The binder covered a stretch of β-sheet, an adjoining helix and nearby loops on its target, a PAS domain S-box protein from Actinomycetes. Every structure and binding outcome described here was computed, and none was measured.

Target sequence: MTTSHATAIAELAEHLKPVLEESPDGVYLWLDEQNKVCNQRLAKMFGYDVDEWEAIDDFASTLIADESRAQYVWNYQNHVGRLQYPVTFRFRGKRKDGSTFAAETDMIPLTYRGHVVAYHFVRRVGE

Starting binder, 65 residues: MKETFIDLAIEYVRKLLAENDGSEEEIKEAFVKRFTERGLPPRIINHLWSLAVALTDEELEEEEQ

Predicted complex (target, then binder):
């Protein structure tokens, strides 16, 4: 029996509720464009409510500033999709109002119920 | 073999709990030492600890059922 993407991300978010609620970082889980979860700190960092953030259809073009987008996508594809190895990198995020900010993410891959998921711990960095 | 670091972390937390004769702080210190030896930086190790503890608690509940 294959667990659906929606079921997998919901189960995983429930297991990790203490991490989502208690982390000093913005935290998100990313399985695909329709199946992602974040904590309130992450959504506020980008200028969204949690429900708005989780409903974004085009993650990279909406949340990642143009100059960081190719590197961000490359890191996901290579470290989560291929290497299964954590990576830390800096990027510019894009807020709902169009402004940008410097941030750093710790991206940790895992497989859950046969689905590849990226965990991100995100913090603002000084400019 | 492509075991992720989170899979190894969960396995090691289970091992430490089964062999537990110390405090949570001592168990976490053993965990940190193990993954530092694997070459991971301290912040990544702390993330792995938090994730592994959360996922291990759910697995223990499933086994009891």

The binder's third helix ran from the target's acidic E104 and D106, across I108, F121 and Y119, to the helical residues H15 and L16. Binder F5 and L40 met the target loop around Y85, and binder I6 lay against L110. Each variant was built on the best design so far, called the parent. Swaps always refer to binder residues.

Computed R43H+I44R against the parent; the outcome was strongly negative for predicted binding. Both positions sat in the third helix, where R43 had formed salt bridges with target E104 and D106 and I44 had rested against P86 and D106. The variant could not be placed reliably. Lost charge pairing or a long, charged side chain in the isoleucine's place could have been responsible.

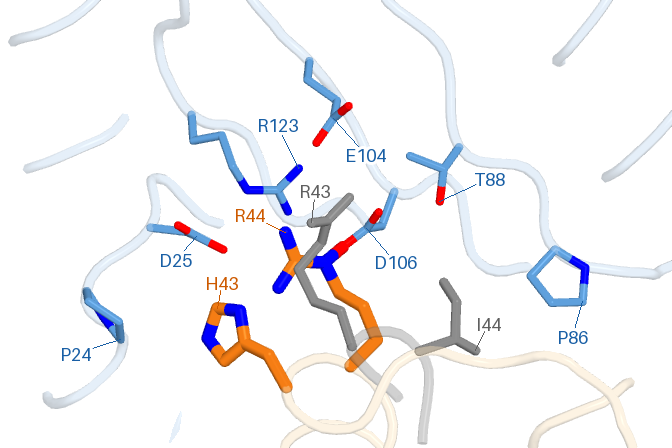
R43H+I44R near target P86, E104 and D106, with old side chains gray, new ones orange and target residues blue. In every panel, a dashed line is a polar contact in that particular model; the text goes by what most predictions agree on, which may be fewer bonds.

R43E+L48P, when placed in the parent, shifted predicted binding sharply for the worse. Glutamate put a negative charge where arginine had paired with the target's acids. L48 had only grazed target I108, but proline lacks the backbone hydrogen that holds a helix together. No dependable binding mode emerged, and either swap could explain that.

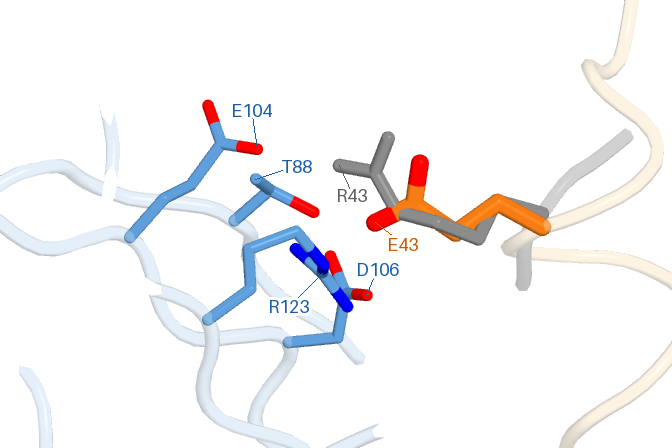
R43E, laid onto the earlier pose, near target E104, D106 and R123.

With E37K, the binder was predicted to bind about as before. This second-helix position made no lasting contact with the target as either glutamate or lysine, which probably explained why reversing its charge mattered little.

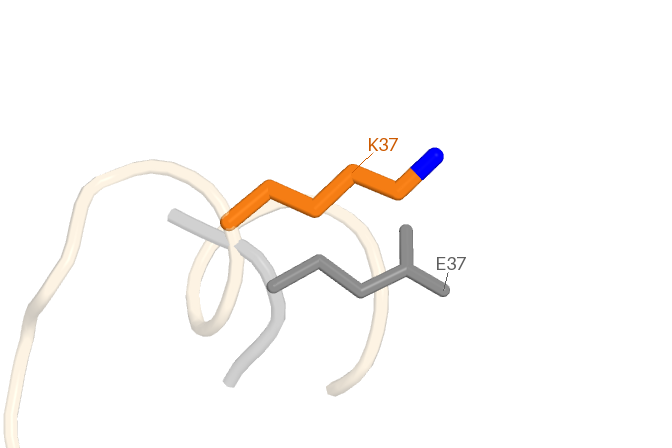
E37K, with no target residue close enough to be drawn.

A54H came out flat for computed binding. The third-helix alanine had just brushed target H15 and L16, whereas the larger histidine reached P18 and V19. Elsewhere, binder F5 lost contact with P86, so the gain may have been offset. The parent was kept.

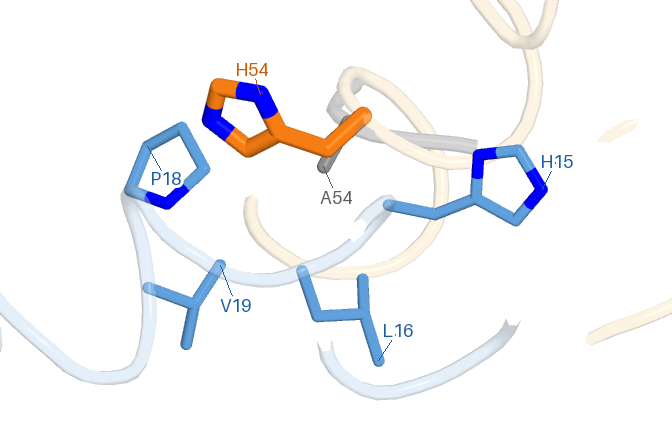
A54H beside target H15, L16, P18 and V19.

K2V+L51E moved predicted binding steeply downward. K2, in the opening loop, had no regular partner, while L51 in the third helix had lain against target L16 and Y119. The variant found no reliable position. Suspicion fell on the glutamate, since a charge is costly to bury among nonpolar side chains.

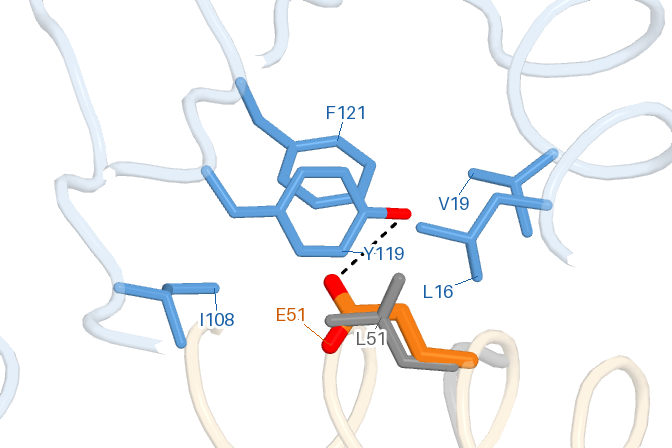
L51E near target L16, V19, Y119 and F121.

With L51E alone, the binder was expected to bind less readily, and again its placement was uncertain. Replacing the leucine that met target L16 and Y119 with an acid was therefore enough to do harm. The drop was smaller than with K2V included, a difference the contacts did not explain.

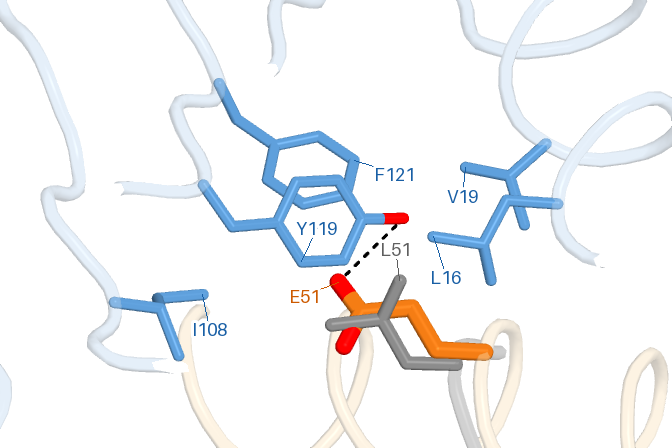
L51E alone, near target L16, I108 and Y119.

Computed F5I+H47R against the parent; predicted binding was essentially level. In the first helix, isoleucine kept the phenylalanine's contact with target P86 but lost Y85. In the third, H47 had hydrogen-bonded to D106 and leaned on I108 and F121. Arginine retained those nonpolar contacts and formed salt bridges with D25 and D106, but came close to the positive R123. Gains and losses may have cancelled, and neither swap was kept.

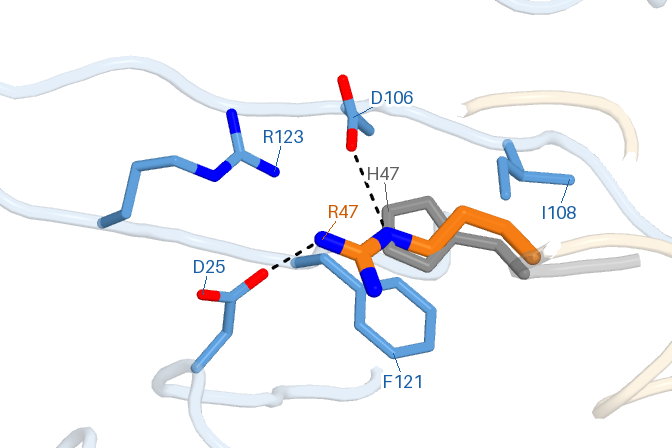
H47R among target D25, D106, I108, F121 and R123.

A18R, when placed in the parent, shifted predicted binding favorably. Neither alanine nor arginine at this first-helix position held a steady contact with the target, so direct contacts did not account for the gain. The variant became the parent.

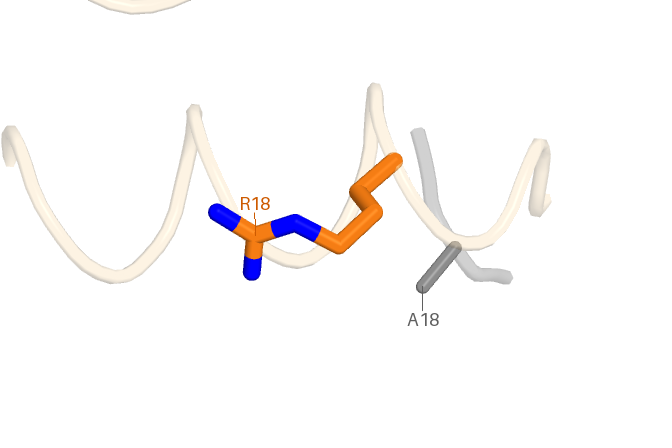
A18R, with the old binder laid onto the new pose and no target residue near enough to draw.

With R43E alone, the binder was predicted to bind far less readily. The arginine's salt bridges to target E104 and D106 gave way to a complex that could not be modelled with confidence. Repulsion between the new glutamate and those acids was the likely cause, and the nearby target R123 evidently did not compensate.

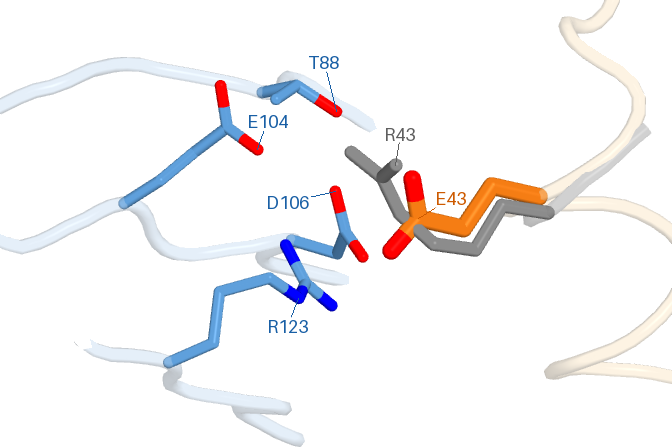
R43E alone, laid onto the earlier pose, near target T88, E104, D106 and R123.

I10V+L48Y was negative for computed binding. Shortening first-helix I10 removed its faint contact with target L110. L48 had skimmed I108 and L110, and tyrosine pressed against P86 and I108. Meanwhile, binder L51 lost F121 and L55 lost L16, suggesting that the bulky ring had nudged the third helix out of place, though the swaps were not separated here.

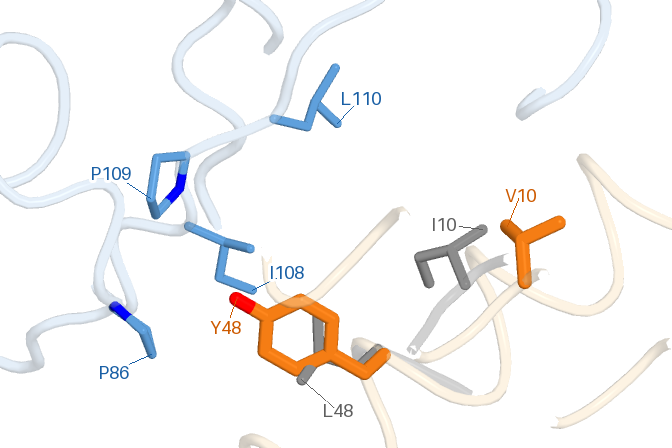
I10V+L48Y near target P86, I108, P109 and L110.

H47M+E58H shifted predicted binding unfavorably. Methionine still lay against target D106, I108 and F121 but gave up the histidine's hydrogen bond to D106. Farther along the third helix, residue 58 touched H15 both before and after. The missing hydrogen bond was the more obvious explanation, although E58H could have contributed.

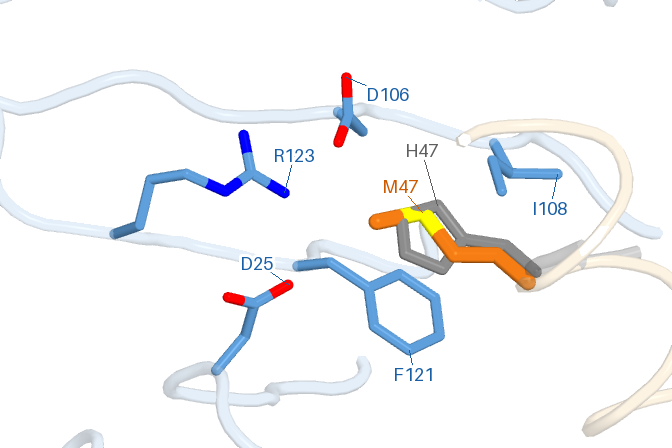
H47M beside target D106, I108 and F121.

With L55P+E58P, the binder was expected to bind much less readily. L55 had rested on target H15 and L16, and E58 on H15. The variant had no trustworthy placement, probably because prolines about a turn apart disrupted the helix that carried most of the interface.

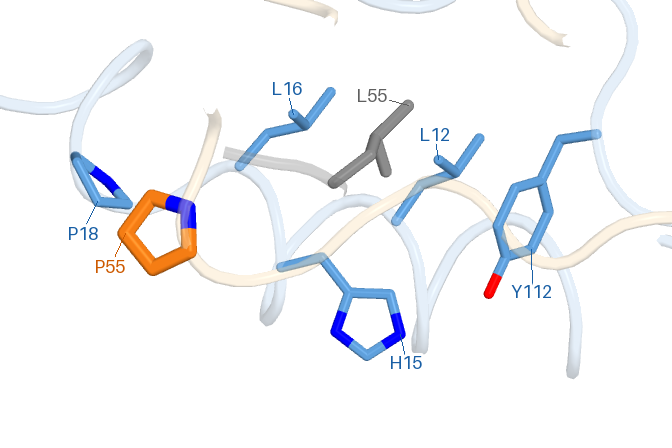
L55P, laid onto the earlier pose, near target L12, H15 and L16.

Computed S23T+L51T against the parent; the outcome was strongly positive for predicted binding. Loop residue 23 stayed clear of the target. L51 had by then been touching L16, L110, Y119 and F121, whereas threonine contacted only Y119 and hydrogen-bonded to it. Binder I6 gained I108 and Y119, while T4 lost Q84. A small, neutral hydroxyl side chain may have satisfied the tyrosine and let I6 settle in, without the charge that glutamate had brought. L51T was not tested alone, and both swaps were carried forward.

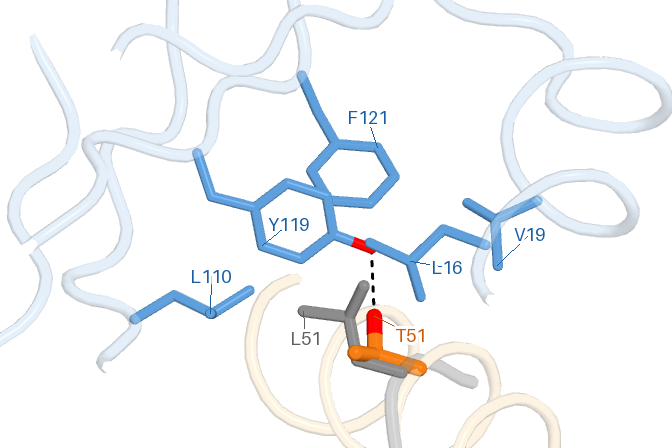
L51T near target L16, L110, Y119 and F121.

L48Y, when placed by itself in the new parent, lowered predicted binding. Tyrosine turned a glancing contact with target I108 into a fuller one, and binder T4 regained Q84, but F5 lost P86. The ring seemed to fit poorly enough to disturb neighboring contacts, so touching more of the target at this position did not help.

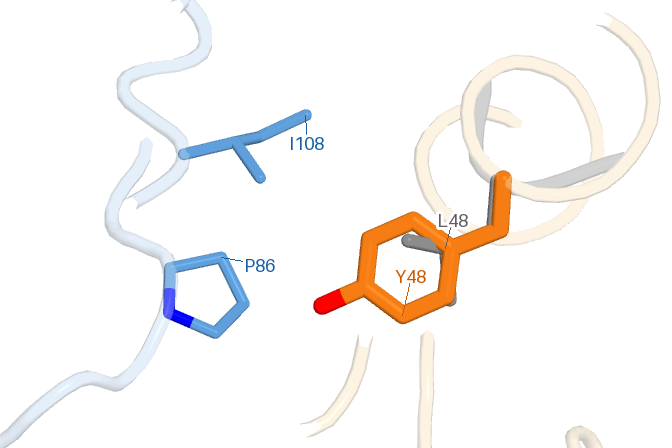
L48Y beside target P86 and I108.

With R43Q+L60Y, the binder was predicted to bind much as before. Glutamine gave up the salt bridges to target E104 and D106 but hydrogen-bonded to D106, and no longer set a positive charge beside R123. Third-helix residue 60 had no steady contact either way. A neutral hydrogen-bond donor thus appeared able to stand in for arginine. The parent was unchanged.

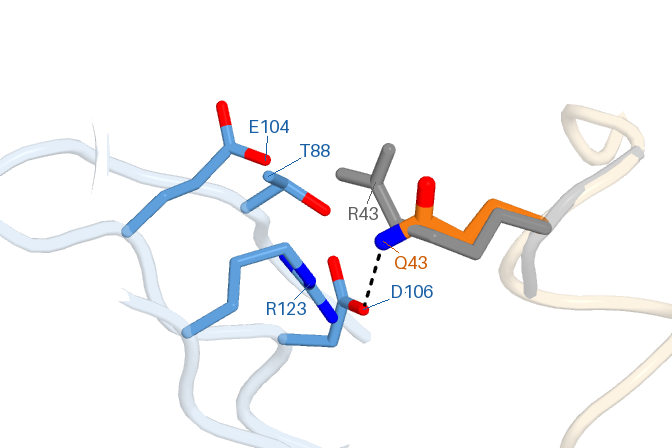
R43Q near target E104, D106 and R123.

R43P+H47R proved negative for computed binding. Arginine at 47 again replaced the histidine's hydrogen bond with salt bridges to target D25 and D106, close to R123. Proline at 43 lost the pairing with E104 and D106 and made no lasting contact. Since H47R had been tolerated alongside F5I, the proline was the likelier cause.

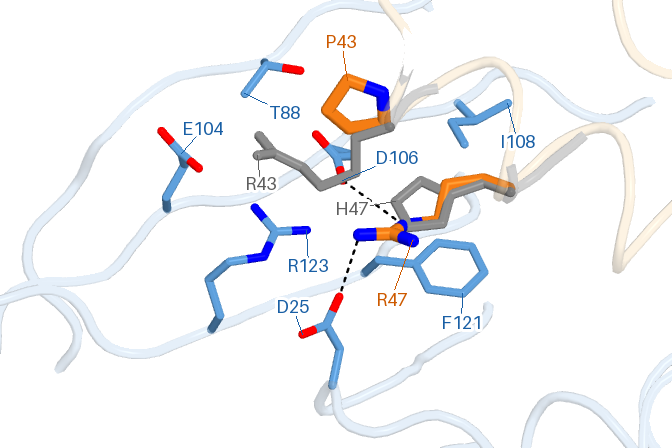
R43P+H47R near target D25, E104, D106 and R123.

R43H+L55F left predicted binding about where it was, and was not kept. Histidine traded the salt bridges for hydrogen bonds to target T88 and D106. Phenylalanine preserved the leucine's contacts with H15 and L16 and added L12 and Y112, while binder T51 reached L16 and A54 reached P18. The broader interface brought no net gain. Tolerance of histidine here also pointed to I44R as the problem in the first variant, though the parents differed.

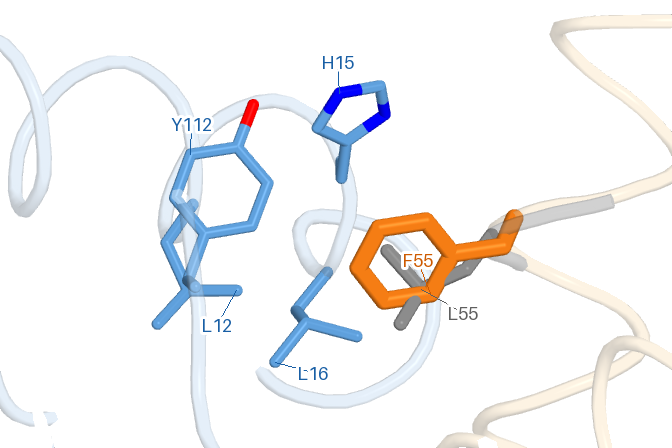
L55F among target L12, H15, L16 and Y112.

With L48Q+E63Q, the binder was expected to bind far less readily. Glutamine at 48 barely reached target P86 and I108, much as leucine had grazed I108, and residue 63 remained out of contact. Binder L40 even gained P86, and R43 lay more closely against D106. The contacts did not explain the drop, though the leucine may have supported the binder's own fold.

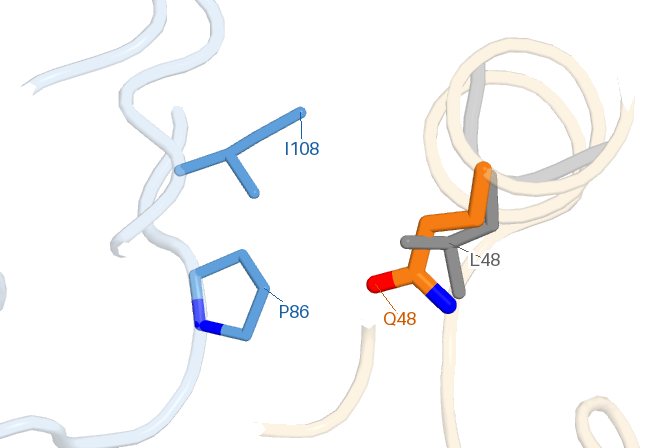
L48Q near target P86 and I108.

Computed A30L+E58A against the parent; the outcome was positive for predicted binding. Second-helix residue 30 did not engage the target before or after. E58 no longer had a steady contact in this parent, but alanine sat against target H15. Binder E62 gained a hydrogen bond to H15, while L55 lost touch with it. The small, helix-favoring alanine may have allowed a closer approach, although A30L could have helped too. Both swaps were kept.

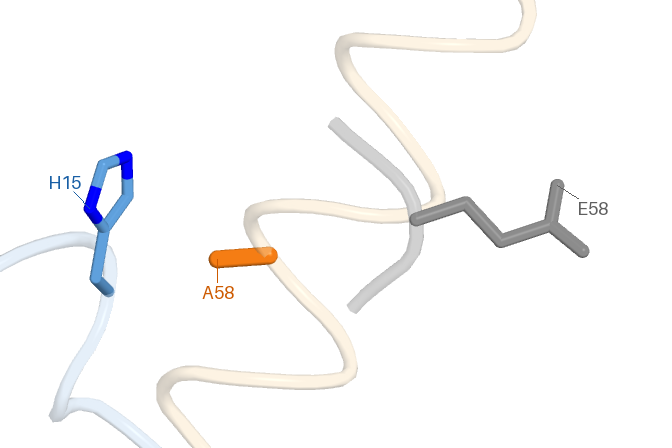
E58A beside target H15, with the old binder laid onto the new pose.

That variant was the best overall. It carried A18R+S23T+A30L+L51T+E58A, had a confidently modelled interface, and was predicted to bind far better than the starting design.

Final binder: MKETFIDLAIEYVRKLLRENDGTEEEIKELFVKRFTERGLPPRIINHLWSTAVALTDAELEEEEQ

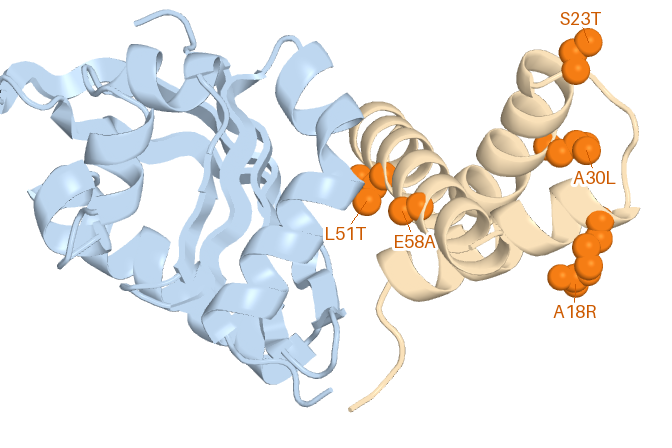
The final complex, with the target pale blue, the binder pale orange and side chains that differ from the start as orange spheres.

The predictions favored an unbroken third helix with hydrogen-bond donors facing the target's acidic patch. At binder position 43, arginine paired with target E104 and D106, and glutamine or histidine appeared acceptable. At 47, histidine bonded to D106 while covering I108 and F121, with arginine a possible substitute. Farther along, the best design offered a small hydroxyl side chain at 51 to target Y119, leucine at 55 to L16, and alanine at 58 and glutamate at 62 to H15. Nonpolar binder residues completed the interface: F5, L40 and I44 around target Y85 and P86, and I6 against I108, L110 and Y119. Leucine remained the preferred residue at 48 despite its light contact.

The clearest things to avoid, each predicted to weaken binding on its own, were glutamate at 43 or 51 and tyrosine at 48. Paired swaps also argued against proline in the third helix, arginine at 44, glutamine at 48 and losing the hydrogen bond at 47. Larger side chains that merely touched more of the target brought no predicted advantage.